The target is a bacterial protein annotated as a putative glutamine amidotransferase. Its binding site combines charged helical residues, hydrophobic and aromatic side chains, and several loops. The binder is a helical miniprotein of 81 residues. All structures and binding outcomes described here are computed, not measured.

Target sequence: MFEGKPVIGVMPLLDEERDSYWMLPGYMKGLEEQGAIPLMPPLTGNADMLDYFLESCDGFILTGGQDVSPALYGQEPSERCGIMSGLRDCMDAYILRGAVERDKAVLGICRGHQLMNAVFGGTLYQDLPSEAPSEVEHRMKPPYDRCAHMVKLLPGAPLHALLGREDLPVNSCHHQAVKELAGPFKAMAVATDGLIEGIYMPDRRFVWGVQWHPEFSYRSSRENRDILGALVEAAKRR

Starting binder, the first lead: MITPEEVNEVLSKIMDARDASGAPPRRATPEDKAARDELLAVIRDAGDEDLLEHLAQFKYLQGQAYTKEESEQLLAAVRSR

The two are predicted to dock like this:
Amino acid sequence: MFEGKPVIGVMPLLDEERDSYWMLPGYMKGLEEQGAIPLMPPLTGNADMLDYFLESCDGFILTGGQDVSPALYGQEPSERCGIMSGLRDCMDAYILRGAVERDKAVLGICRGHQLMNAVFGGTLYQDLPSEAPSEVEHRMKPPYDRCAHMVKLLPGAPLHALLGREDLPVNSCHHQAVKELAGPFKAMAVATDGLIEGIYMPDRRFVWGVQWHPEFSYRSSRENRDILGALVEAAKRR
Amino acid sequence: MITPEEVNEVLSKIMDARDASGAPPRRATPEDKAARDELLAVIRDAGDEDLLEHLAQFKYLQGQAYTKEESEQLLAAVRSR
Repeated sequence: MFEGKPVIGVMPLLDEERDSYWMLPGYMKGLEEQGAIPLMPPLTGNADMLDYFLESCDGFILTGGQDVSPALYGQEPSERCGIMSGLRDCMDAYILRGAVERDKAVLGICRGHQLMNAVFGGTLYQDLPSEAPSEVEHRMKPPYDRCAHMVKLLPGAPLHALLGREDLPVNSCHHQAVKELAGPFKAMAVATDGLIEGIYMPDRRFVWGVQWHPEFSYRSSRENRDILGALVEAAKRR
Repeated sequence: MITPEEVNEVLSKIMDARDASGAPPRRATPEDKAARDELLAVIRDAGDEDLLEHLAQFKYLQGQAYTKEESEQLLAAVRSR
């Protein structure tokens, strides 16, 4: 917390083309618009440094990107599994576990949503077209501030309570997805083909995952701004 | 300034070509990086920050870098104005 604003750690992306870590503006600008101080830690496996960020940040975003390693849920990568990053997997899992233990606010987006499920004992579809073919579009063409499909917001879950609506149109760009939900999580949004696209921990103040991309739609979507705002509000509460 | 629709048409064709090839993502070659840098310089010199961000979003969501050929397709569309 700095001058009444929560500090939100936004997990770094990996740019293999430049051998560097990087960040998309929508993650940072979306949080700033909600009154938070976004902070990108370096991409590191150093436990002392990660413990510093766990203690000093008020909440976290687990960002999208590379496929989650199937080893996290006890499987071998299929031929259809895309590029993975062991360092991102390790860092994000360490931060996730530490933040949950401390009851700090966490939002997982796309890959981050999937990683949250895998870390706590769930499984993923490694490739939707081959494992769970559907008429619902989960890999839309640009522009990404438009919507690809609807999700149903489950009554009794916090996302339904936050938004006050039964359905939400979402963007969609993923080929992996939650398959078996981890024990600590409940579903809160489900696509029309039954795919789990929103998850939360009922025993924590704010540990949410969403499969879609609020960081691309927040300017055009009040609902996606409200999701970022809920993270920021939860991060203020200690 | 190129319209968002013209860029999205090229990006959609890139997605379709990648899907049709079935080839796995590859690391960027020096030629890929040079072509991308030329494309980005032209866009940056035109001051189109929204287009720069949009191309970064596409790369991020697709999980692979632009090839030389893909960057040249985008550059041709940018220059056709």

## Round 1: Positions 11, 58 and 60

The swaps are L11T/F58L/Y60M. Binder Leu11 and Phe58 rest against the target's Pro142, and Phe58 also meets its Tyr144. Binder Tyr60 lies among target Leu13, Trp22, Leu24 and Phe216, hydrogen-bonding to Tyr27 and the Gly64 backbone.

Against the starting design, predicted binding is weaker. Thr11 and Leu58 keep their predecessors' partners, but Met60 retains only target Leu13 and Trp22. A flexible chain may fill this pocket less well than a ring, though the other swaps could contribute.

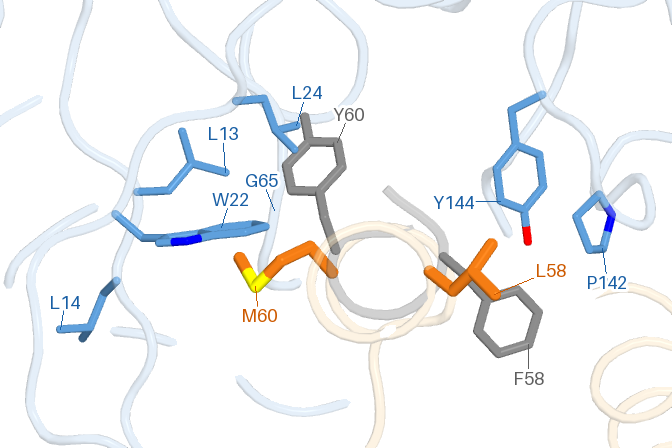
Y60M and F58L near target Leu13, Trp22, Pro142 and Tyr144, with old side chains gray, new ones orange and target residues blue. Each close-up shows one of several predicted models, with close polar atoms joined by dashes; some don't hold up in repeat predictions, and the text doesn't count them.

## Round 2: Positions 15 and 61

In M15Q/L61A, the binder's Met15 starts against target Arg139 and Lys141, and its Leu61 against target Tyr144, Cys173, His213 and Phe216.

The binder is predicted to end up binding better, and this variant becomes the current lead. Gln15 hydrogen-bonds to the target's Arg139 backbone, while Ala61 still meets Tyr144 and Cys173. Binder Tyr60 gains a hydrogen bond to target Glu215. The amide may suit the polar loop, and the smaller alanine may let helix 3 settle more comfortably.

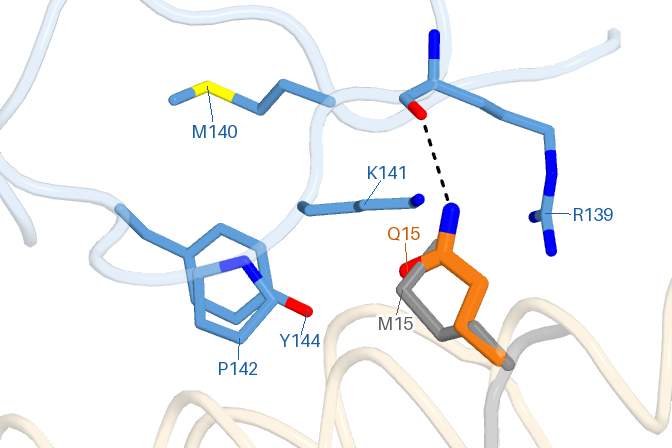
M15Q beside the target loop containing Arg139, Met140 and Lys141.

## Round 3: Positions 15, 58 and 60

Q15M/F58Q/Y60F replaces binder Gln15, bonded to the target's Arg139 backbone, Phe58, resting on target Pro142, and Tyr60, bonded to target Tyr27, Glu215 and Gly64.

Here the swaps sharply lower predicted binding. Met15 contacts target Lys141, Gln58 shifts to Tyr144, and Phe60 occupies the pocket without hydrogen bonds. Polar anchors and the aromatic contact with the proline disappear together, so the cause cannot be narrowed to one swap.

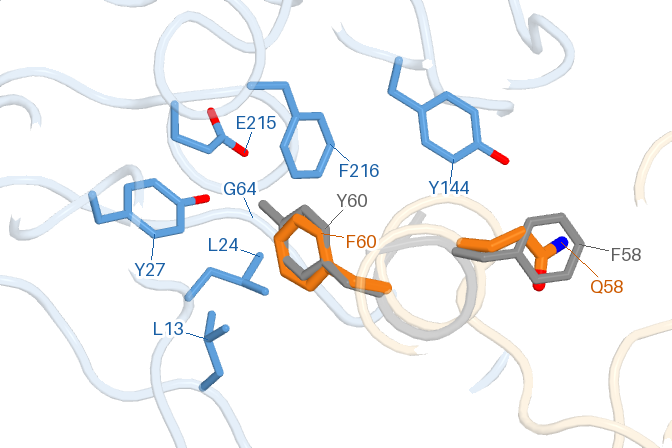
Y60F and F58Q among target Tyr27, Tyr144, Glu215 and Phe216.

## Round 4: Positions 8 and 12

N8K/S12A alters helix 1, where binder Asn8 touches target Pro142 and Pro143, and Ser12 touches target Lys141.

Relative to the current lead, modelled binding is much weaker. Ala12 keeps its contact, but Lys8 loses Pro142 and brings a positive charge near the target's Arg146. Repulsion is a plausible cause.

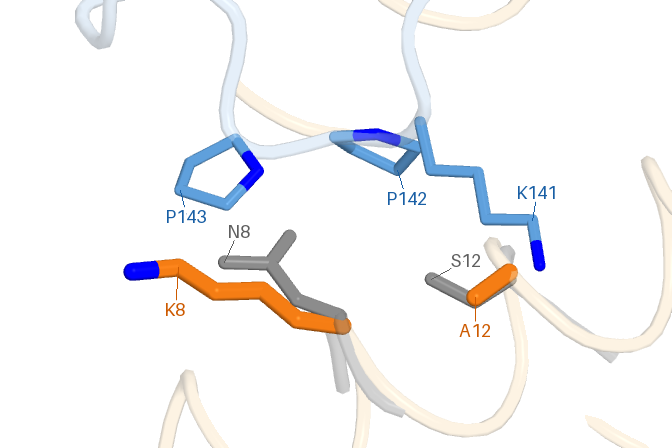
N8K and S12A facing target Lys141, Pro142 and Pro143.

## Round 5: Positions 8, 19 and 28

N8W/D19L/A28K changes binder Asn8, beside the target's proline pair, Asp19, salt-bridged to target Arg139, and Ala28, against target Glu17.

The binder is expected to bind far worse. No reliable bound arrangement emerges, so new contacts cannot be described. Leucine cannot form the salt bridge and tryptophan may crowd the prolines, but both explanations are conjecture.

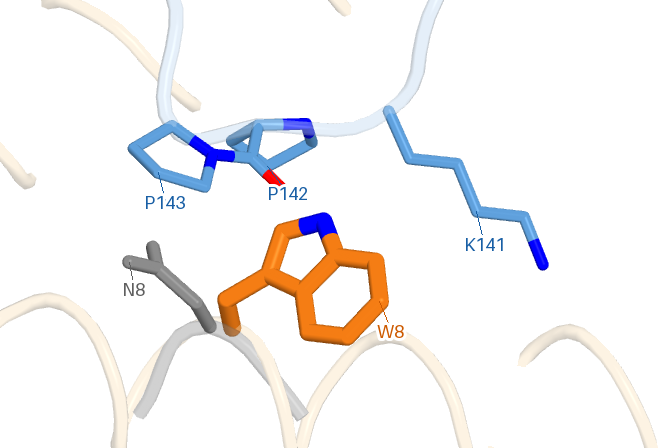
N8W beside target Lys141, Pro142 and Pro143.

## Round 6: Positions 59 and 65

Before K59R/A65E, binder Lys59 forms salt bridges with target Asp15 and Glu17, and binder Ala65 touches that same glutamate.

These swaps lower computed binding. Arg59 keeps Asp15, loses Glu17 and approaches the target's Arg18, a like charge. Glu65 pairs with Arg18, apparently without compensating. Lysine may fit this mixed-charge patch better than the broader arginine.

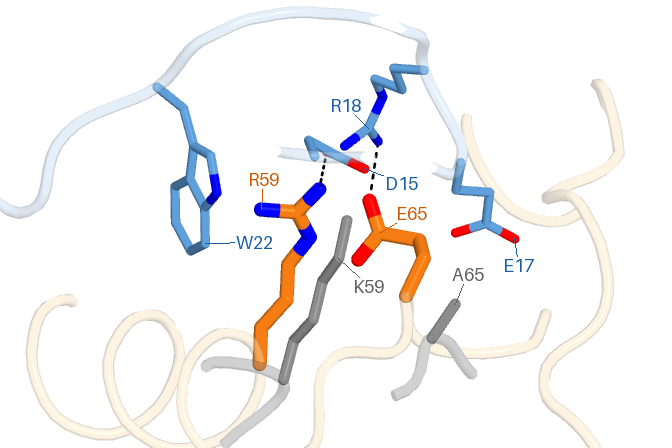
K59R and A65E around target Asp15, Glu17 and Arg18.

## Round 7: Positions 11, 36 and 40

L11V/R36K/L40Q involves binder Leu11, on target Pro142, and Arg36, which pairs with target Glu17 but sits near Arg18. Binder Leu40 only grazes that arginine.

The variant and the current lead are predicted to be about equivalent, so the lead stays. Val11, Lys36 and Gln40 reproduce the old contacts. Lysine presumably preserves both the attraction and the repulsion that arginine experiences.

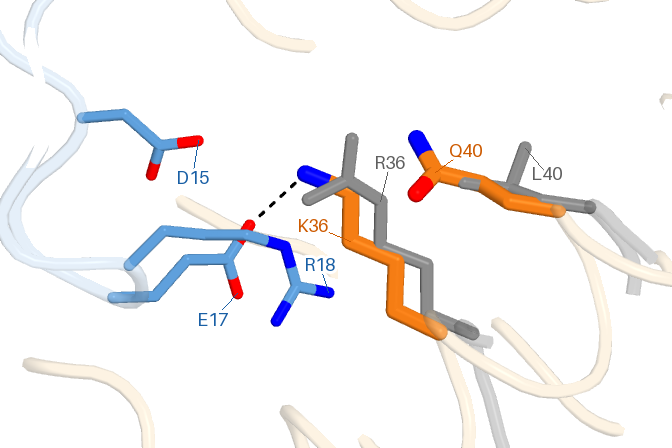
R36K and L40Q near target Asp15, Glu17 and Arg18.

## Round 8: Positions 56 and 63

A56W/G63L enlarges two binder residues with only marginal contacts: Ala56 near target Trp22 and Leu24, and Gly63 near target Ile83.

The binder ends up with far worse predicted binding, and its placement on the target becomes uncertain. Light contact need not mean spare room. Tryptophan may collide with the target, or leucine may disturb a turn that depends on glycine's flexibility.

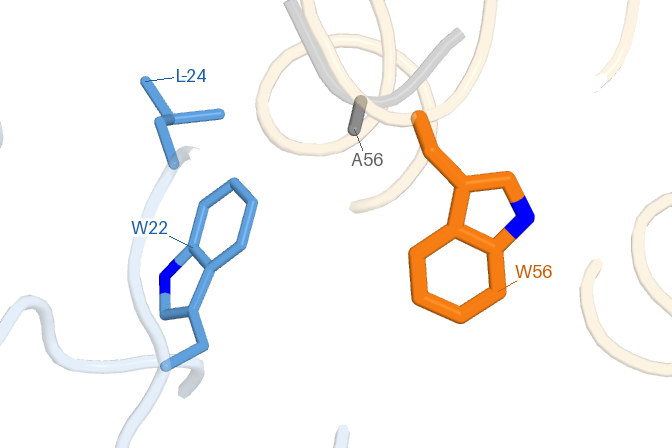
A56W laid onto the current lead's pose, beside target Trp22 and Leu24.

## Round 9: Positions 28 and 60

A28I/Y60F enlarges binder Ala28, next to target Glu17, and removes the Tyr60 hydroxyl, which bonds to target Tyr27, Glu215 and Gly64.

Here modelled binding holds steady, and the lead is unchanged. Ile28 still touches Glu17, and Phe60 keeps most of the pocket contacts without hydrogen bonds. Unless Ile28 compensates, the hydroxyl is dispensable, which points to Q15M or F58Q as the trouble in round 3.

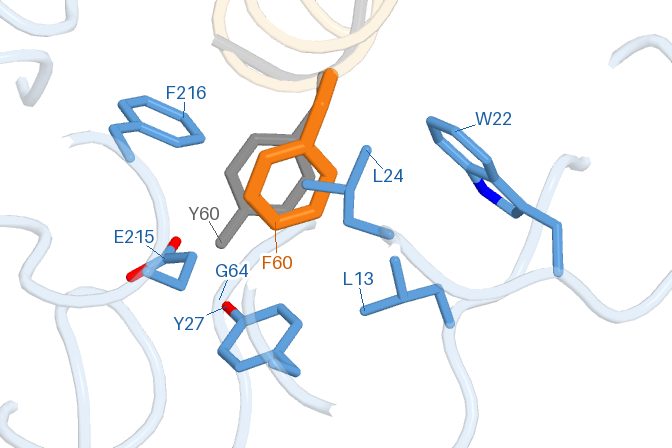
Y60F among target Leu13, Trp22, Leu24, Tyr27 and Phe216.

## Round 10: Positions 54 and 60

H54Q/Y60H combines a swap at binder His54, which has no consistent target partner, with another at Tyr60, in the pocket around target Leu13, Tyr27 and Phe216.

Compared with the current lead, predicted binding is stronger, and both swaps carry forward. His60 retains much of the packing and hydrogen-bonds to Tyr27. Binder Lys59 now also reaches target Trp22, and Ala61 reaches Phe216. A compact polar ring may seat the helix better, although Gln54, still without a partner, could help indirectly.

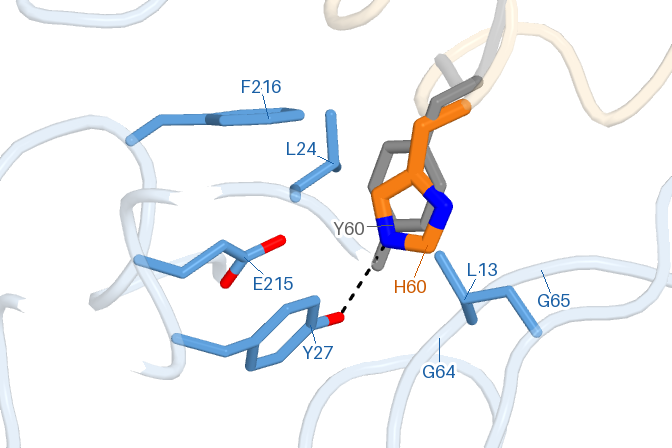
Y60H among target Leu13, Leu24, Tyr27, Glu215 and Phe216.

## Round 11: Positions 46 and 62

In A46G/Q62T, binder Ala46 has no lasting target contact, while Gln62 hydrogen-bonds to target Arg139.

The binder is expected to bind about as well as before, and the lead stands. Gly46 stays clear of the target, and the shorter Thr62 loses the bond, merely brushing target Tyr144. That bond probably contributes little.

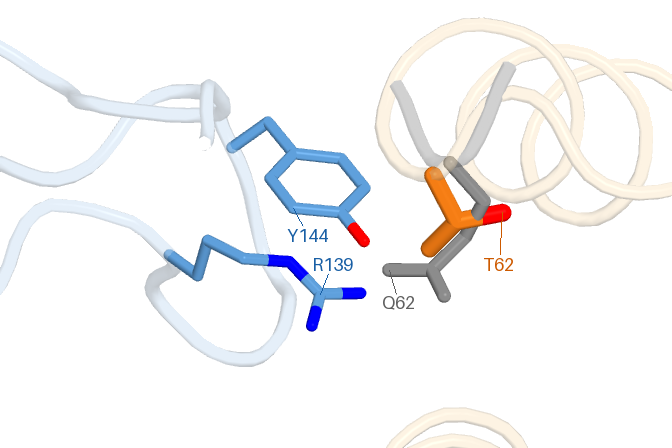
Q62T near target Arg139 and Tyr144.

## Round 12: Positions 12, 25 and 36

S12G/P25N/R36F replaces binder Ser12, on target Lys141, and binder Pro25, on target Gly82 and Ile83. It also removes Arg36, which pairs with target Asp15 and Glu17 but lies close to Arg18.

These swaps raise predicted binding, giving a new lead. Gly12 and Phe36 make only faint contacts, Asn25 keeps Gly82, and binder Pro24 settles against target Arg80 and Gly82. Relief of repulsion from Arg18, or a better-placed binder loop, may outweigh the lost salt bridges. No swap is tested alone.

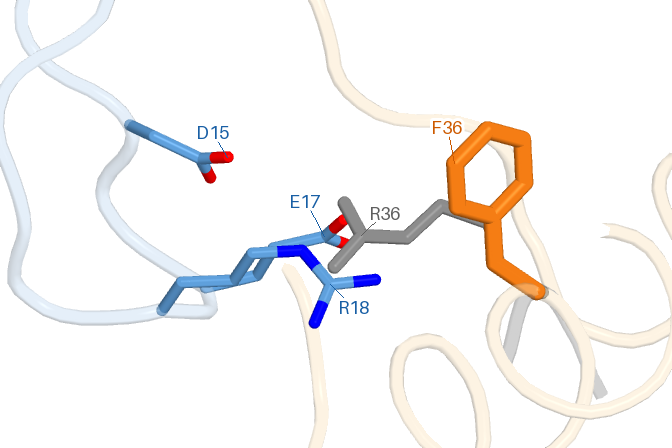
R36F facing target Asp15, Glu17 and Arg18.

## Round 13: Positions 62 and 65

Q62T/A65P changes binder Gln62, bonded to target Arg139, and Ala65, now at the fringe of target Glu17.

Set against the current lead, computed binding is equivalent, so neither swap is kept. Thr62 again gives up the hydrogen bond, while Pro65 lies against target Glu17 and Ile83. The added packing brings no evident net benefit.

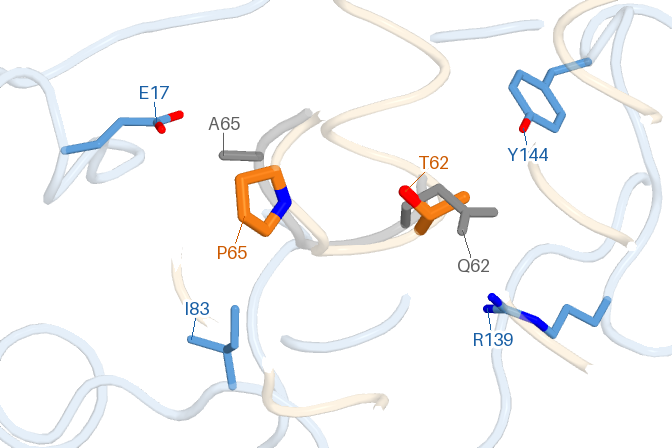
Q62T and A65P with target Glu17, Ile83, Arg139 and Tyr144.

## Round 14: Positions 15 and 61

Q15N/A61K shortens binder Gln15, bonded to the target's Arg139 backbone, and lengthens Ala61, nestled against target Tyr144, Cys173 and Phe216.

The binder is predicted to bind far worse, with no dependable docked structure. Lysine would push a long, charged chain into a tight, largely nonpolar space, and asparagine may fall short of the backbone. Either could be responsible.

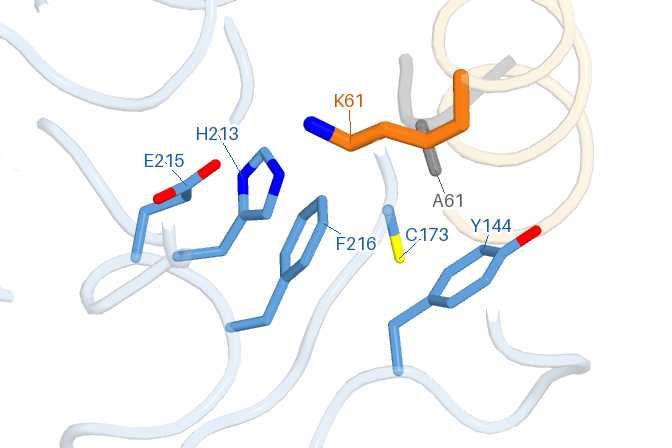
A61K beside target Tyr144, Cys173, His213 and Phe216.

## Round 15: Positions 26, 33 and 61

R26K/K33G/A61F involves binder Arg26, grazing target Ile83, Lys33, against target Arg18, and Ala61, against target Tyr144, Cys173 and Phe216.

Here modelled binding drops steeply. Lys26 remains peripheral and Gly33 largely lets go of Arg18. Phe61 adds target His213, but binder Gln57 loses target Tyr144 and binder Pro24 loses Arg80 and Gly82. Bulk at 61 may displace the binder, consistent with rounds 2 and 14, though glycine could also destabilize helix 2.

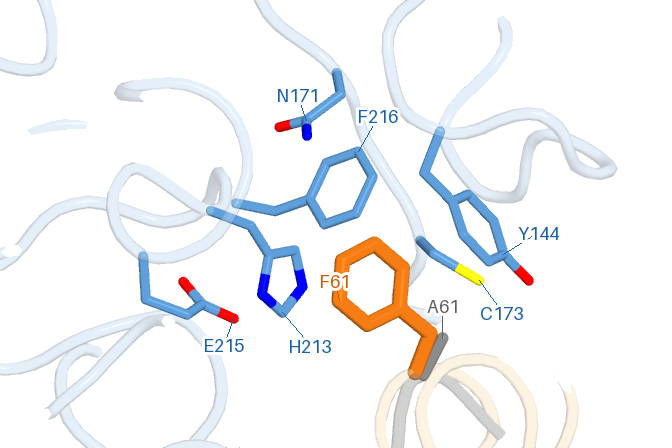
A61F among target Tyr144, Cys173, His213 and Phe216.

## Round 16: Positions 26 and 53

Before R26M/E53D, binder Arg26 skims target Ile83, and Glu53 forms a salt bridge with target Arg219.

Beside the current lead, predicted binding is weaker. Met26 stays marginal, and the shorter Asp53 loses the bridge, just reaching the target's Pro25. Binder Pro24 again leaves target Arg80 and Gly82, so a shifted loop may share the blame.

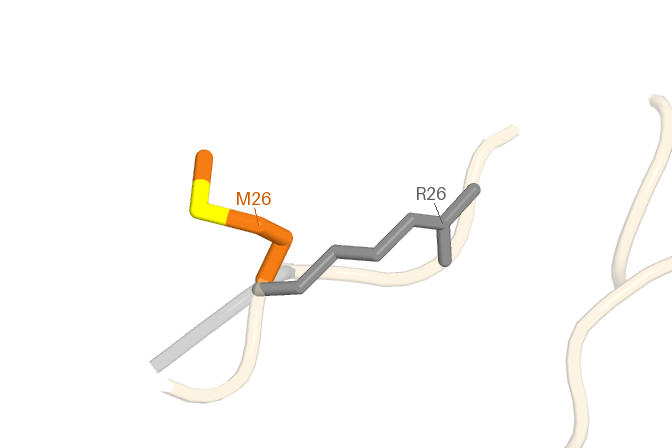
R26M, with no target residue close enough to be drawn.

## Round 17: Positions 19 and 53

D19E/E53M alters two salt-bridging binder residues: Asp19, paired with target Arg139, and Glu53, paired with target Arg219.

The binder is expected to bind about as well as before, leaving the lead in place. Both bridges vanish, with Glu19 only brushing target Arg80 and Arg139, and Met53 resting on the target's Pro25. Neither bridge seems essential, though methionine's packing may offset some loss.

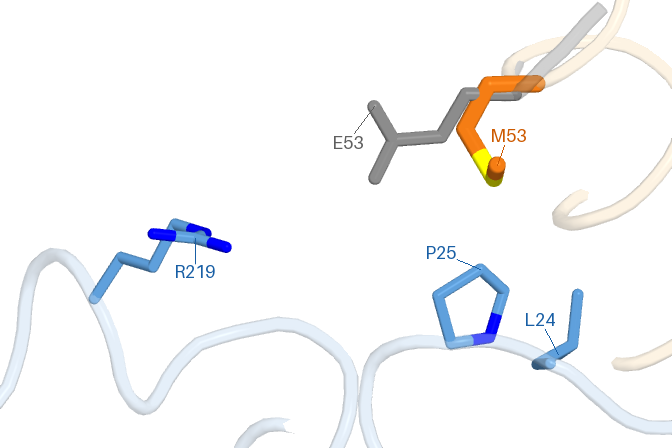
E53M near target Leu24, Pro25 and Arg219.

## Round 18: Positions 11 and 65

L11I/A65P replaces binder Leu11, on target Pro142, and Ala65, lightly touching target Glu17.

The pair lowers computed binding. Ile11 keeps Pro142 and Pro65 meets target Glu17 and Ile83, but binder Asn8 loses target Pro143 and binder Pro24 loses Arg80 and Gly82. Pro65 is tolerated in round 13, which casts suspicion on Ile11. Yet the similarly branched Val11 is tolerated in round 7, so the cause remains unclear.

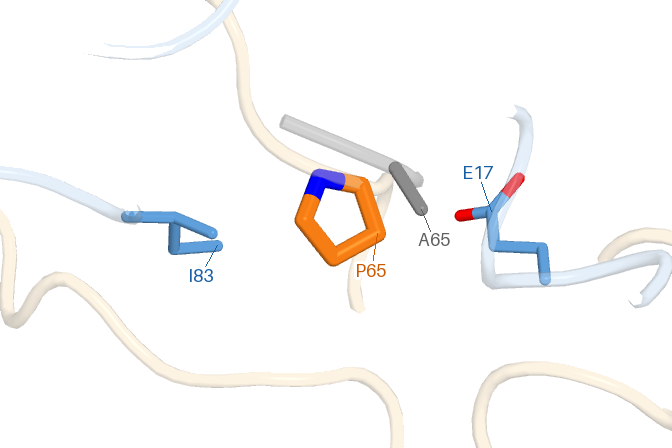
A65P beside target Glu17 and Ile83.

## The resulting design

The best design is the lead from round 12, carrying S12G/M15Q/P25N/R36F/H54Q/Y60H/L61A. It is predicted to bind far better than the start, with a confidently modelled interface.

Final binder: MITPEEVNEVLGKIQDARDASGAPNRRATPEDKAAFDELLAVIRDAGDEDLLEQLAQFKHAQGQAYTKEESEQLLAAVRSR

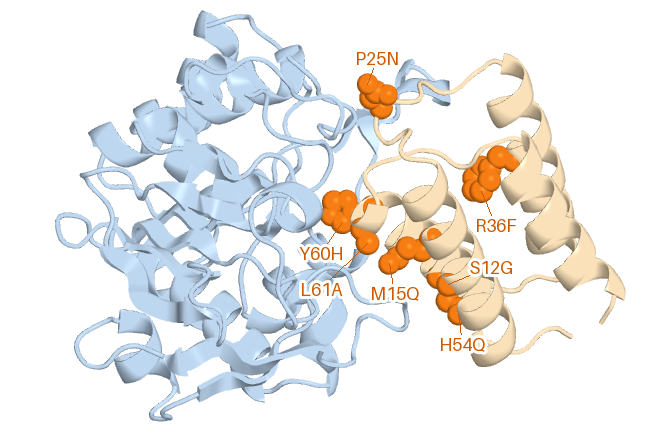
The whole final complex, with the target pale blue, the binder pale orange and side chains that differ from the start as orange spheres.

## What the target wants

The predictions favor an interface centered on binder helix 3. Position 60 suits a ring in the pocket formed by target Leu13, Trp22, Leu24, Tyr27 and Phe216, preferably histidine, which in the final model hydrogen-bonds to Tyr27 and Glu215. Position 61 suits a small residue such as alanine against target Tyr144 and Cys173. Lys59, pairing with target Asp15 and Glu17, and Phe58, on target Pro142, are worth retaining.

On helix 1, the models favor Asn8 and Leu11 against the target's prolines, and Gln15 reaching its Arg139 backbone. Binder Pro24 against target Arg80 and Gly82, and an uncharged residue at 36 near target Arg18, also accompany the best prediction. The polar contacts from binder positions 19, 53 and 62 appear more negotiable.

The predictions argue against bulk at binder positions 8, 56, 61 and 63, and against bringing new positive charge near the target's Arg18 or Arg146. Because every round combines swaps, these preferences are inferences from groups of changes.